Redesigning a nanobody against an HMA domain from Neisseriaceae

The surface covered by this binder is a patch of mixed character, built from strands and one face of a helix. The strands supply arginines, a lysine, an exposed phenylalanine and some smaller nonpolar side chains, while the helix adds acidic and polar groups. It belongs to an HMA domain-containing protein from Neisseriaceae; such heavy-metal-associated domains are small folds that commonly bind metal ions. The binder is a nanobody, a single antibody domain that reaches its target mainly through three loops, CDR1 to CDR3. All structures and binding effects described here were computed, and none was measured.

The target sequence: MAQTRLTASGVSSQADVDKIVTAGEAVAGARFVNVKLDDGTVVVTHSDDFNVEDFKTALKAAGYPAV

The starting nanobody: QVQLQESGGGLVQAGGSLRLSCAASGNTSGIVRSGWYRQAPGKERELVAGISSGGSTNYADSVKGRFTISRDNAKNTVYLQMNSLKPEDTAVYYCAVLDELNPDIELFIDYWGQGTQVTVSS

The predicted pose of the binder on its target:
Amino acid sequence: MAQTRLTASGVSSQADVDKIVTAGEAVAGARFVNVKLDDGTVVVTHSDDFNVEDFKTALKAAGYPAV
Amino acid sequence: QVQLQESGGGLVQAGGSLRLSCAASGNTSGIVRSGWYRQAPGKERELVAGISSGGSTNYADSVKGRFTISRDNAKNTVYLQMNSLKPEDTAVYYCAVLDELNPDIELFIDYWGQGTQVTVSS
Repeated sequence: MAQTRLTASGVSSQADVDKIVTAGEAVAGARFVNVKLDDGTVVVTHSDDFNVEDFKTALKAAGYPAV
Repeated sequence: QVQLQESGGGLVQAGGSLRLSCAASGNTSGIVRSGWYRQAPGKERELVAGISSGGSTNYADSVKGRFTISRDNAKNTVYLQMNSLKPEDTAVYYCAVLDELNPDIELFIDYWGQGTQVTVSS
């Protein structure tokens, strides 16, 4: 079990949070995605076979580039 | 620490319905997200449905319109209502929760149930 912390752009409403969670939790190895609305912090709880670059790509494709 | 107990699994004919329950006990005050996951033989575990402490829900595309996640905060229990079941829904279903241990540094831990078998016959 591991956690990775990123910051997503464009997070201004609960609808943005919901989209990030849905997109992120579909990524292989992702278990839970938590998003802080006020600063865009994204914490993904994931397995060892998780690929952070695939996760970033999924969030960018959903409209929320994360670093 | 949190303990999870699933119930409601079983054998059902295609087109039928089941309702899964996940009762949480222990220190549940930090739970920020709950979810149902499933794993069929030879497949990876996948998200079925999730619900946040604020009530927002998300679903796997394969179950949208058929499954509904809900929560009873008074009972610390999360439900998965499964309608229009198909043989491809056959899997072990796991309840899981995300507990926020320290909000100041966004430290989380997940807890998992033992799983309940759902079998959908054709």

Residues are numbered sequentially along each chain. In the starting model, Arg33 in CDR1 formed a salt bridge with the target's Glu25, and CDR3 supplied most of the remaining contacts. This nanobody was the first template. Each design was built on the current template and replaced it only if it ranked higher.

The first design carried Ser56Asp in CDR2 and Val97Glu in CDR3. Ser56 had hydrogen-bonded to the target's Gln14 and Asp18, while Val97 only grazed Phe32. Predicted affinity fell, and the template stayed. The model placed neither new side chain with confidence. Asp56 would probably have brought a negative charge close to the target's Asp18, which is also negative.

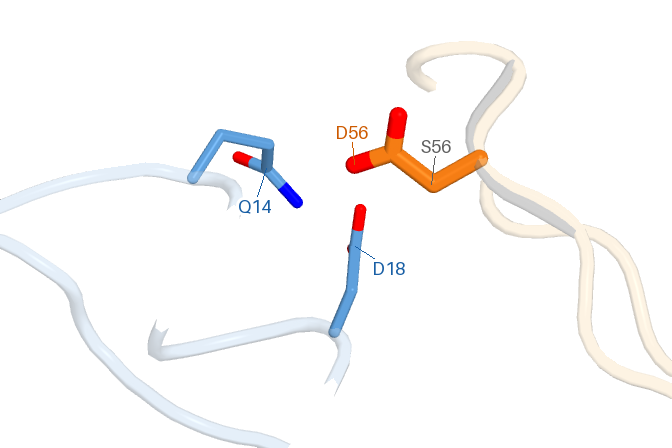
Ser56Asp laid onto the earlier pose, with the old side chain in gray, the new one in orange and the target's Gln14 and Asp18 in blue. In every panel, a dashed line is a polar contact in that particular model; the description keeps to bonds found in a majority of the models.

The next design combined Ser34Asn in CDR1, Asn58Tyr in CDR2 and Leu98Asp in CDR3. Ser34 made slight contact with the target's Phe32, Asn58 hydrogen-bonded to Glu25, and Leu98 lay against Phe32. The trio was predicted to be deleterious, so the template was kept. No reliable position emerged for the new residues. One likely factor was Asp98, which put a charge where a nonpolar side chain had met an aromatic ring.

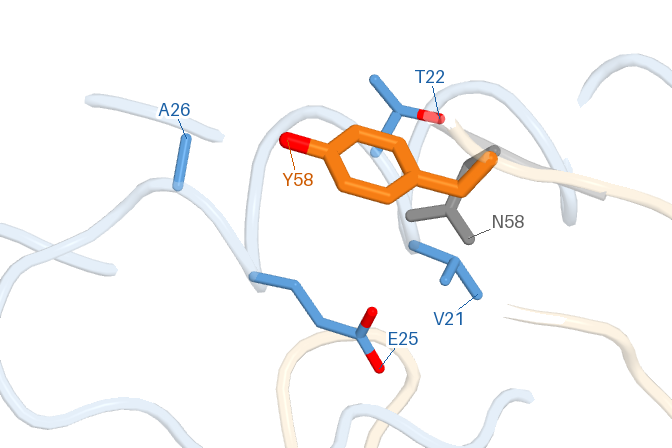
Asn58Tyr laid onto the earlier pose, near the target's Val21, Thr22, Glu25 and Ala26.

Three neighbors in CDR3 changed together in the following design: Ile105Val, Leu107Val and Phe108Leu. The backbone of Ile105 had hydrogen-bonded to the target's Arg5, and Leu107 lightly touched Gln3. Phe108 lay over Gln3, Asn34 and Val43, with its backbone bonded to Gln3. The design was predicted to bind worse, and the template was unchanged. Its interface could not be modelled with confidence. Every edit swapped one nonpolar side chain for another, and the contacts do not explain the drop.

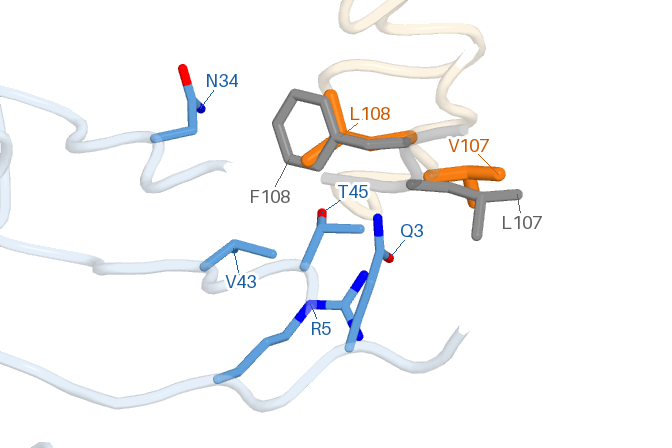
Phe108Leu and Leu107Val beside the target's Gln3, Arg5, Asn34, Val43 and Thr45.

Another design paired Leu98Tyr with Asp110Ala, both in CDR3. Leu98 rested on the target's Phe32, as did Asp110, which also formed a salt bridge with Arg31. Predicted affinity fell and the edits were dropped. The new contacts remained uncertain, but alanine has no charge with which to answer Arg31, which probably contributed.

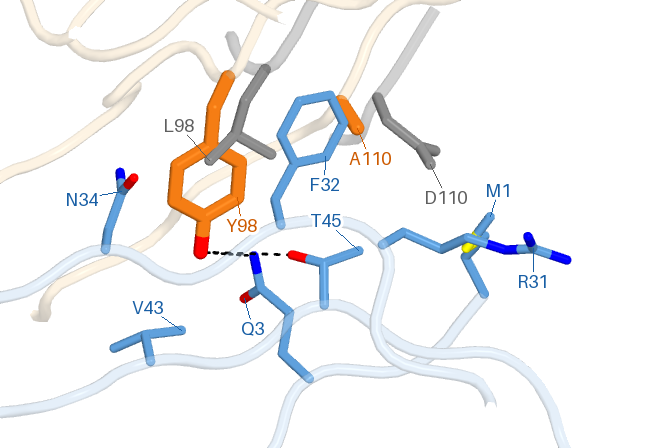
Leu98Tyr and Asp110Ala, with the target's Arg31, Phe32 and Asn34 among the residues drawn.

Leu98Tyr appeared again, this time with Arg33Asn and Ser56Gly. Arg33 was paired with the target's Glu25 and lay on Phe32; Ser56 had its hydrogen bonds to Gln14 and Asp18, and Leu98 its contact with Phe32. This design, too, was predicted to bind worse, leaving the template in place. The three replacements had no dependable pose. Asparagine is neutral, so the salt bridge to Glu25 was presumably lost.

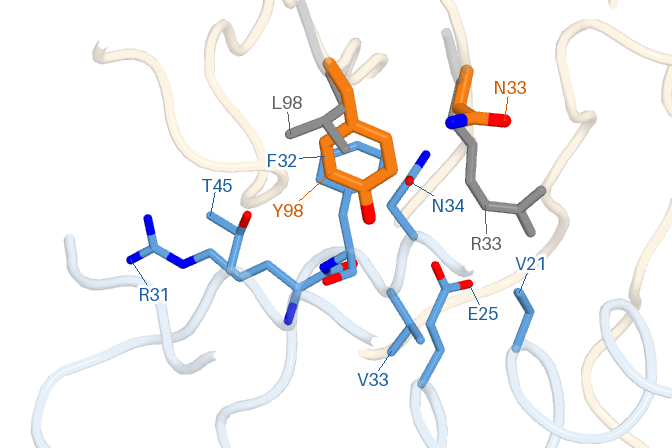
Arg33Asn and Leu98Tyr laid onto the earlier pose, near the target's Glu25, Arg31 and Phe32.

The edits Arg33Tyr, Ala96Ser and Glu106Pro came next. Arg33 held its salt bridge to the target's Glu25, Ala96 sat against Phe32, and Glu106 was paired with both Arg5 and Lys36. The combination was predicted to be deleterious, and the template stood. Where the new side chains would settle was unclear. Two charged residues facing opposite charges had become uncharged, a plausible cause of the loss.

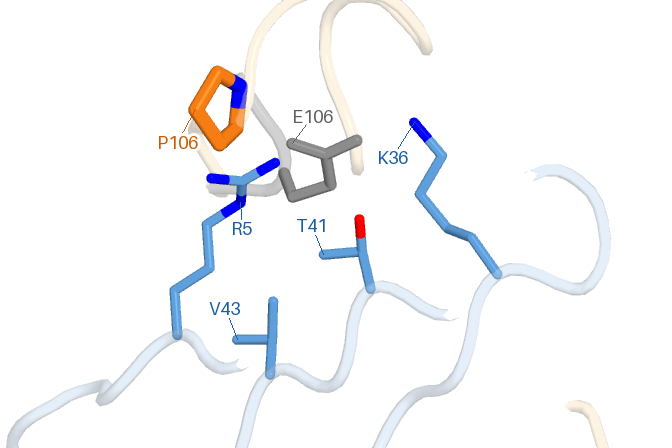
Glu106Pro beside the target's Arg5, Lys36, Thr41 and Val43.

Ser56Arg and Asp110Arg were then tried together. Ser56 hydrogen-bonded to the target's Gln14 and Asp18, and Asp110 formed its salt bridge with Arg31. Predicted affinity fell, and neither arginine was carried forward. The model could not settle their contacts. At position 110 the edit set a positive charge facing another positive charge, so repulsion from Arg31 is a reasonable suspicion.

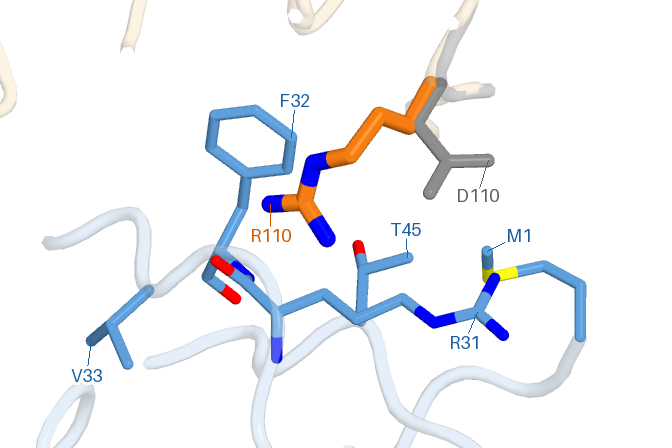
Asp110Arg laid onto the earlier pose, near the target's Arg31, Phe32 and Thr45.

A more aromatic design brought together Arg33Phe, Phe108Leu and Asp110Trp. In the template, Arg33 and Asp110 made salt bridges to the target's Glu25 and Arg31, while Phe108 covered Gln3, Asn34 and Val43. The design was predicted to bind worse, and the template was retained. No new contact could be assigned securely. Phenylalanine and tryptophan can cover a surface but carry no charge, so both salt bridges were probably forfeited.

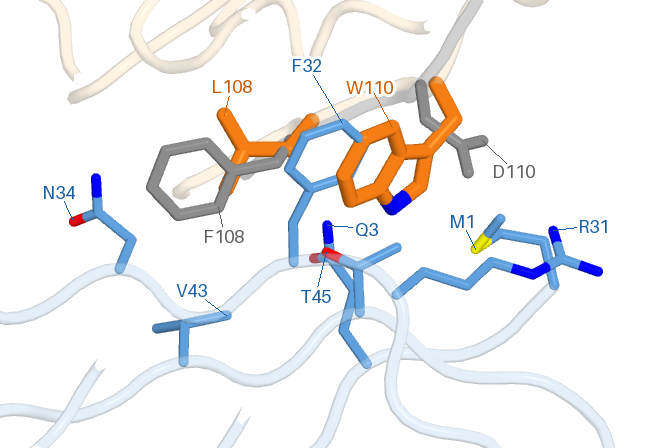
Phe108Leu and Asp110Trp laid onto the earlier pose, near the target's Gln3, Arg31, Phe32 and Val43.

The next design contained Ser56His, Ile109Pro and Asp110Gly. Ser56 was bonded to the target's Gln14 and Asp18, Ile109 had a marginal contact with Gln3, and Asp110 was paired with Arg31. Together the edits were predicted to be deleterious, and none was kept. The modelled pose was again unreliable. Glycine has no side chain to offer Arg31, which may explain part of the result; the effect of His56 cannot be separated.

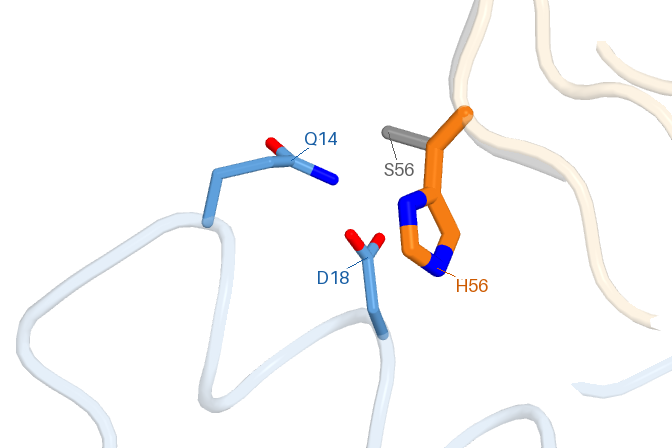
Ser56His laid onto the earlier pose, beside the target's Gln14 and Asp18.

Pro103Ser and Glu106Leu followed. Pro103 had no lasting contact with the target, whereas Glu106 formed salt bridges with Arg5 and Lys36. Predicted affinity fell, and the template remained. The model offered no firm contacts for either replacement. Leucine is nonpolar and a poor partner for two positively charged groups, so Glu106Leu may have been costly.

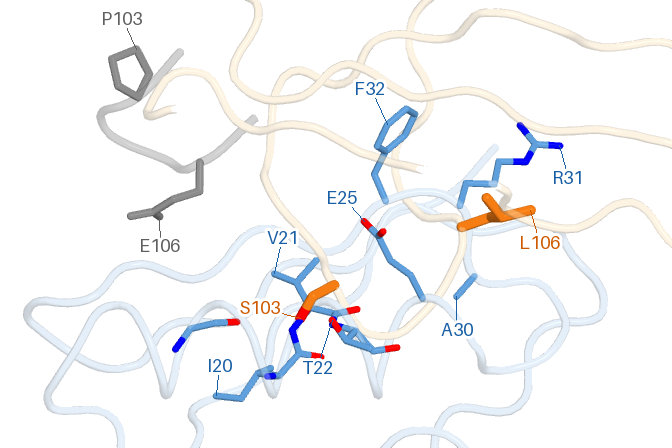
Glu106Leu and Pro103Ser laid onto the earlier pose, with the target's Val21, Glu25, Arg31 and Phe32 among the residues drawn.

A further CDR3 design joined Ala96Val, Leu107Thr and Phe108His. Ala96 sat on the target's Phe32, Leu107 just reached Gln3, and Phe108 covered Gln3, Asn34 and Val43. The design was predicted to bind worse and was set aside. The altered loop could not be placed with certainty. Histidine is smaller and more polar than phenylalanine, perhaps a weaker cover for Val43.

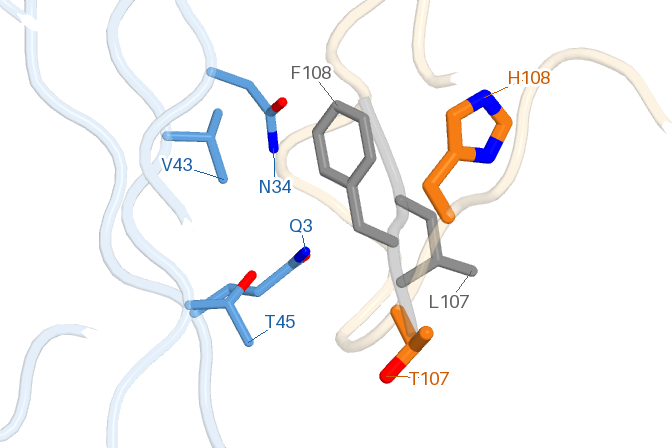
Phe108His and Leu107Thr beside the target's Gln3, Asn34, Val43 and Thr45.

Glu106Asp, Phe108Thr and Asp110Asn were the next edits. Glu106 was paired with the target's Arg5 and Lys36, Phe108 lay across Gln3, Asn34 and Val43, and Asp110 was paired with Arg31. The set was predicted to be deleterious, so the template persisted. Its new contacts were too uncertain to describe. Threonine has far less nonpolar surface than phenylalanine, which probably thinned the packing.

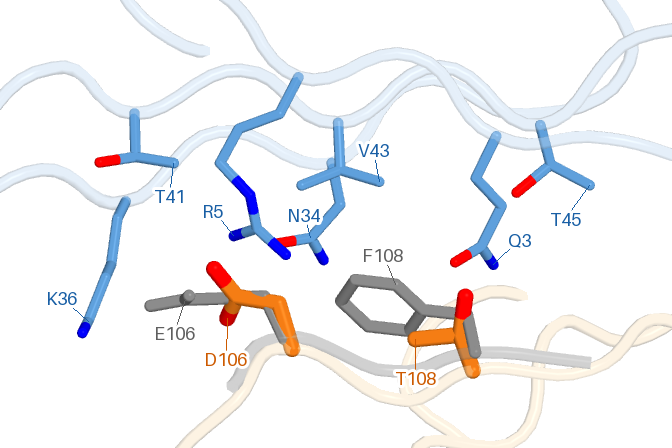
Glu106Asp and Phe108Thr laid onto the earlier pose, near the target's Arg5, Asn34, Lys36 and Val43.

The design after that held Glu106His and Phe108Leu. The edited residues had the contacts already described: Glu106 with the target's Arg5 and Lys36, and Phe108 with Gln3, Asn34 and Val43. Predicted affinity rose by a large margin, and both edits entered the template. In the model, His106 lay against Arg5, Lys36 and Thr41, and its backbone hydrogen-bonded to Arg5. Leu108 kept the backbone bond to Gln3 and the contacts with Asn34 and Val43. Elsewhere, Glu100 gained a salt bridge with Lys36, while Asp110 lost its own with Arg31. The imidazole ring may have made up for the lost charge at position 106 through broader contact, though the two edits were not tested apart.

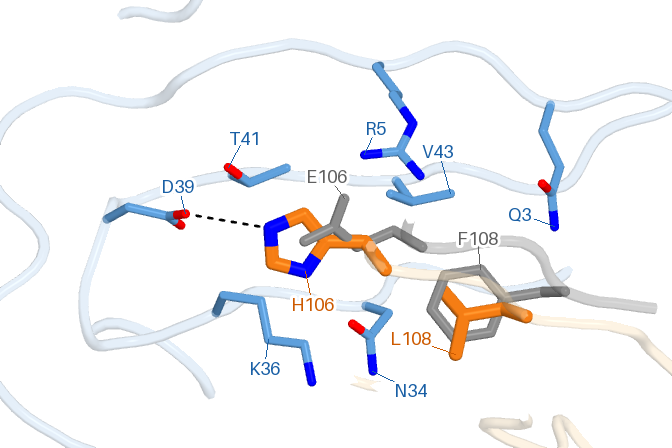
Glu106His and Phe108Leu, with the target's Arg5, Lys36, Thr41 and Val43 among the residues drawn.

On this new template, one design introduced Asn58Glu, Leu108Gln and Asp110Leu. Asn58 now touched the target's Thr22 as well as bonding to Glu25, Leu108 lay on Asn34 and Val43, and Asp110 rested on Phe32. The design was predicted to bind far worse, and the template kept its place. The model lost confidence in all three positions. Glu58 would have approached the target's Glu25 with the same charge, a likely source of repulsion.

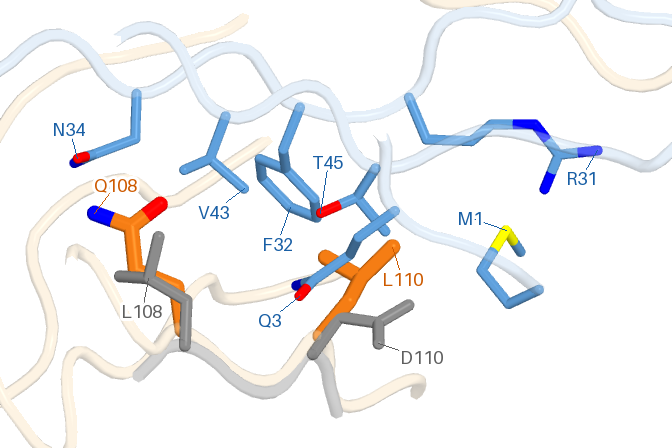
Leu108Gln and Asp110Leu laid onto the earlier pose, near the target's Arg31, Phe32, Asn34 and Val43.

Arg33Tyr, Glu100Gly and Leu108Phe made up the following design, the last of these restoring the starting residue. Arg33 was paired with the target's Glu25 and also touched Val21 and Phe32; Glu100 was paired with Lys36, and Leu108 covered Asn34 and Val43. Predicted affinity fell sharply, and the template was unchanged. No trustworthy contacts replaced the old ones. Tyrosine and glycine are both uncharged, so two salt bridges were probably given up at once.

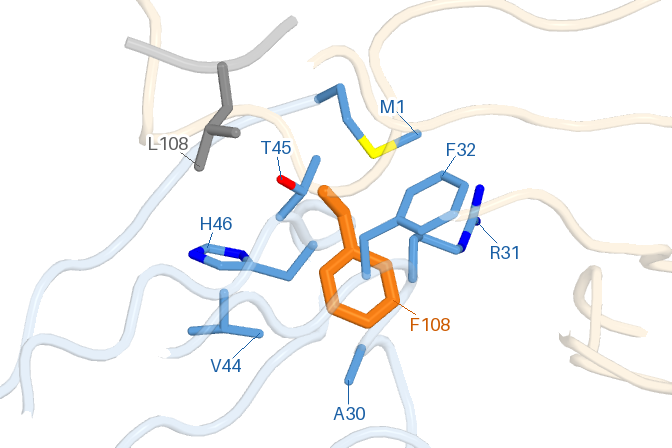
Leu108Phe laid onto the earlier pose, with the target's Arg31, Phe32 and Thr45 among the residues drawn.

Ser56His, Asn58Leu and Leu108Tyr were then combined. Ser56 was bonded to the target's Asp18, Asn58 touched Thr22 and bonded to Glu25, and Leu108 covered Asn34 and Val43. This design was predicted to bind better, and all three edits were carried forward. His56 both bonded to and lay against Gln14 and Asp18, while Leu58 settled on Asp18 and Val21. Tyr108 kept its predecessor's contacts and added a hydrogen bond to Asn34. Tyr37, in the framework, turned from Arg31 to Glu25. The new side chains probably helped by adding contact area, though their shares cannot be divided.

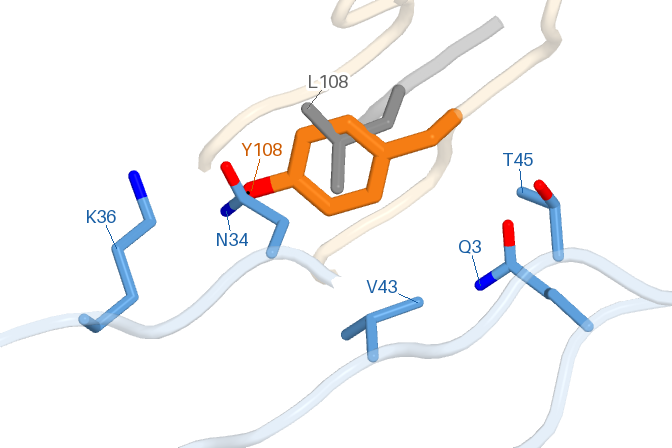
Leu108Tyr beside the target's Gln3, Asn34, Lys36, Val43 and Thr45.

That last design ranked best overall, far above the start in predicted affinity, with moderate confidence in its interface. It carries Ser56His, Asn58Leu, Glu106His and Phe108Tyr: QVQLQESGGGLVQAGGSLRLSCAASGNTSGIVRSGWYRQAPGKERELVAGISSGGHTLYADSVKGRFTISRDNAKNTVYLQMNSLKPEDTAVYYCAVLDELNPDIHLYIDYWGQGTQVTVSS

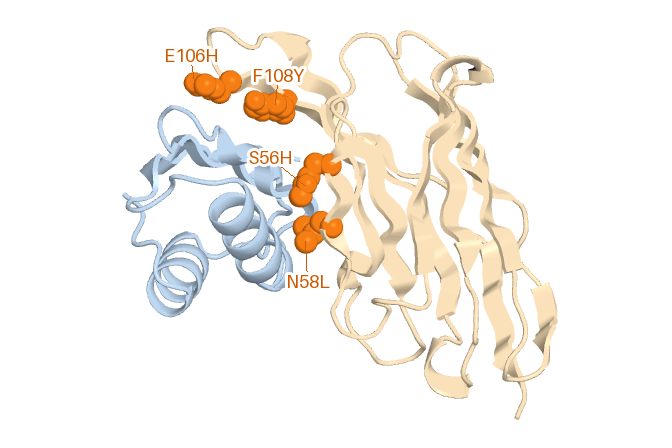
The whole final complex, with the target in pale blue, the binder in pale orange and the four side chains that differ from the start as orange spheres.

The predictions favor a binder that matches this target's charges at its edges and covers its nonpolar patches between them. Position 33 appears to need arginine, to pair with the target's Glu25; asparagine, phenylalanine and tyrosine all appeared only in designs that lost. Position 110 likewise favors aspartate, which pairs with Arg31 in the final model, over the neutral or positive replacements tried. Glu100, facing Lys36, also seems worth keeping. Each of these edits came with others, so none of the losses can be pinned to one position.

Near the target's Arg5, Lys36 and Thr41, position 106 did best with histidine, while proline, leucine and aspartate appeared only in losing designs. Position 108 wants a side chain that covers Asn34 and Val43. Tyrosine is the favored choice, and leucine succeeded only alongside His106; glutamine, threonine and histidine fared poorly in the combinations tried. Leu98 and Ala96 are best left against Phe32.

Facing the helix, histidine at position 56 and leucine at 58 suit the final design, although His56 also appeared in a losing one. Acidic residues are best avoided at both positions, given the target's Asp18 and Glu25 nearby. One possible weakness remains: the binder's Arg45 sits close to the target's Arg31, a pairing of like charges that no design tested.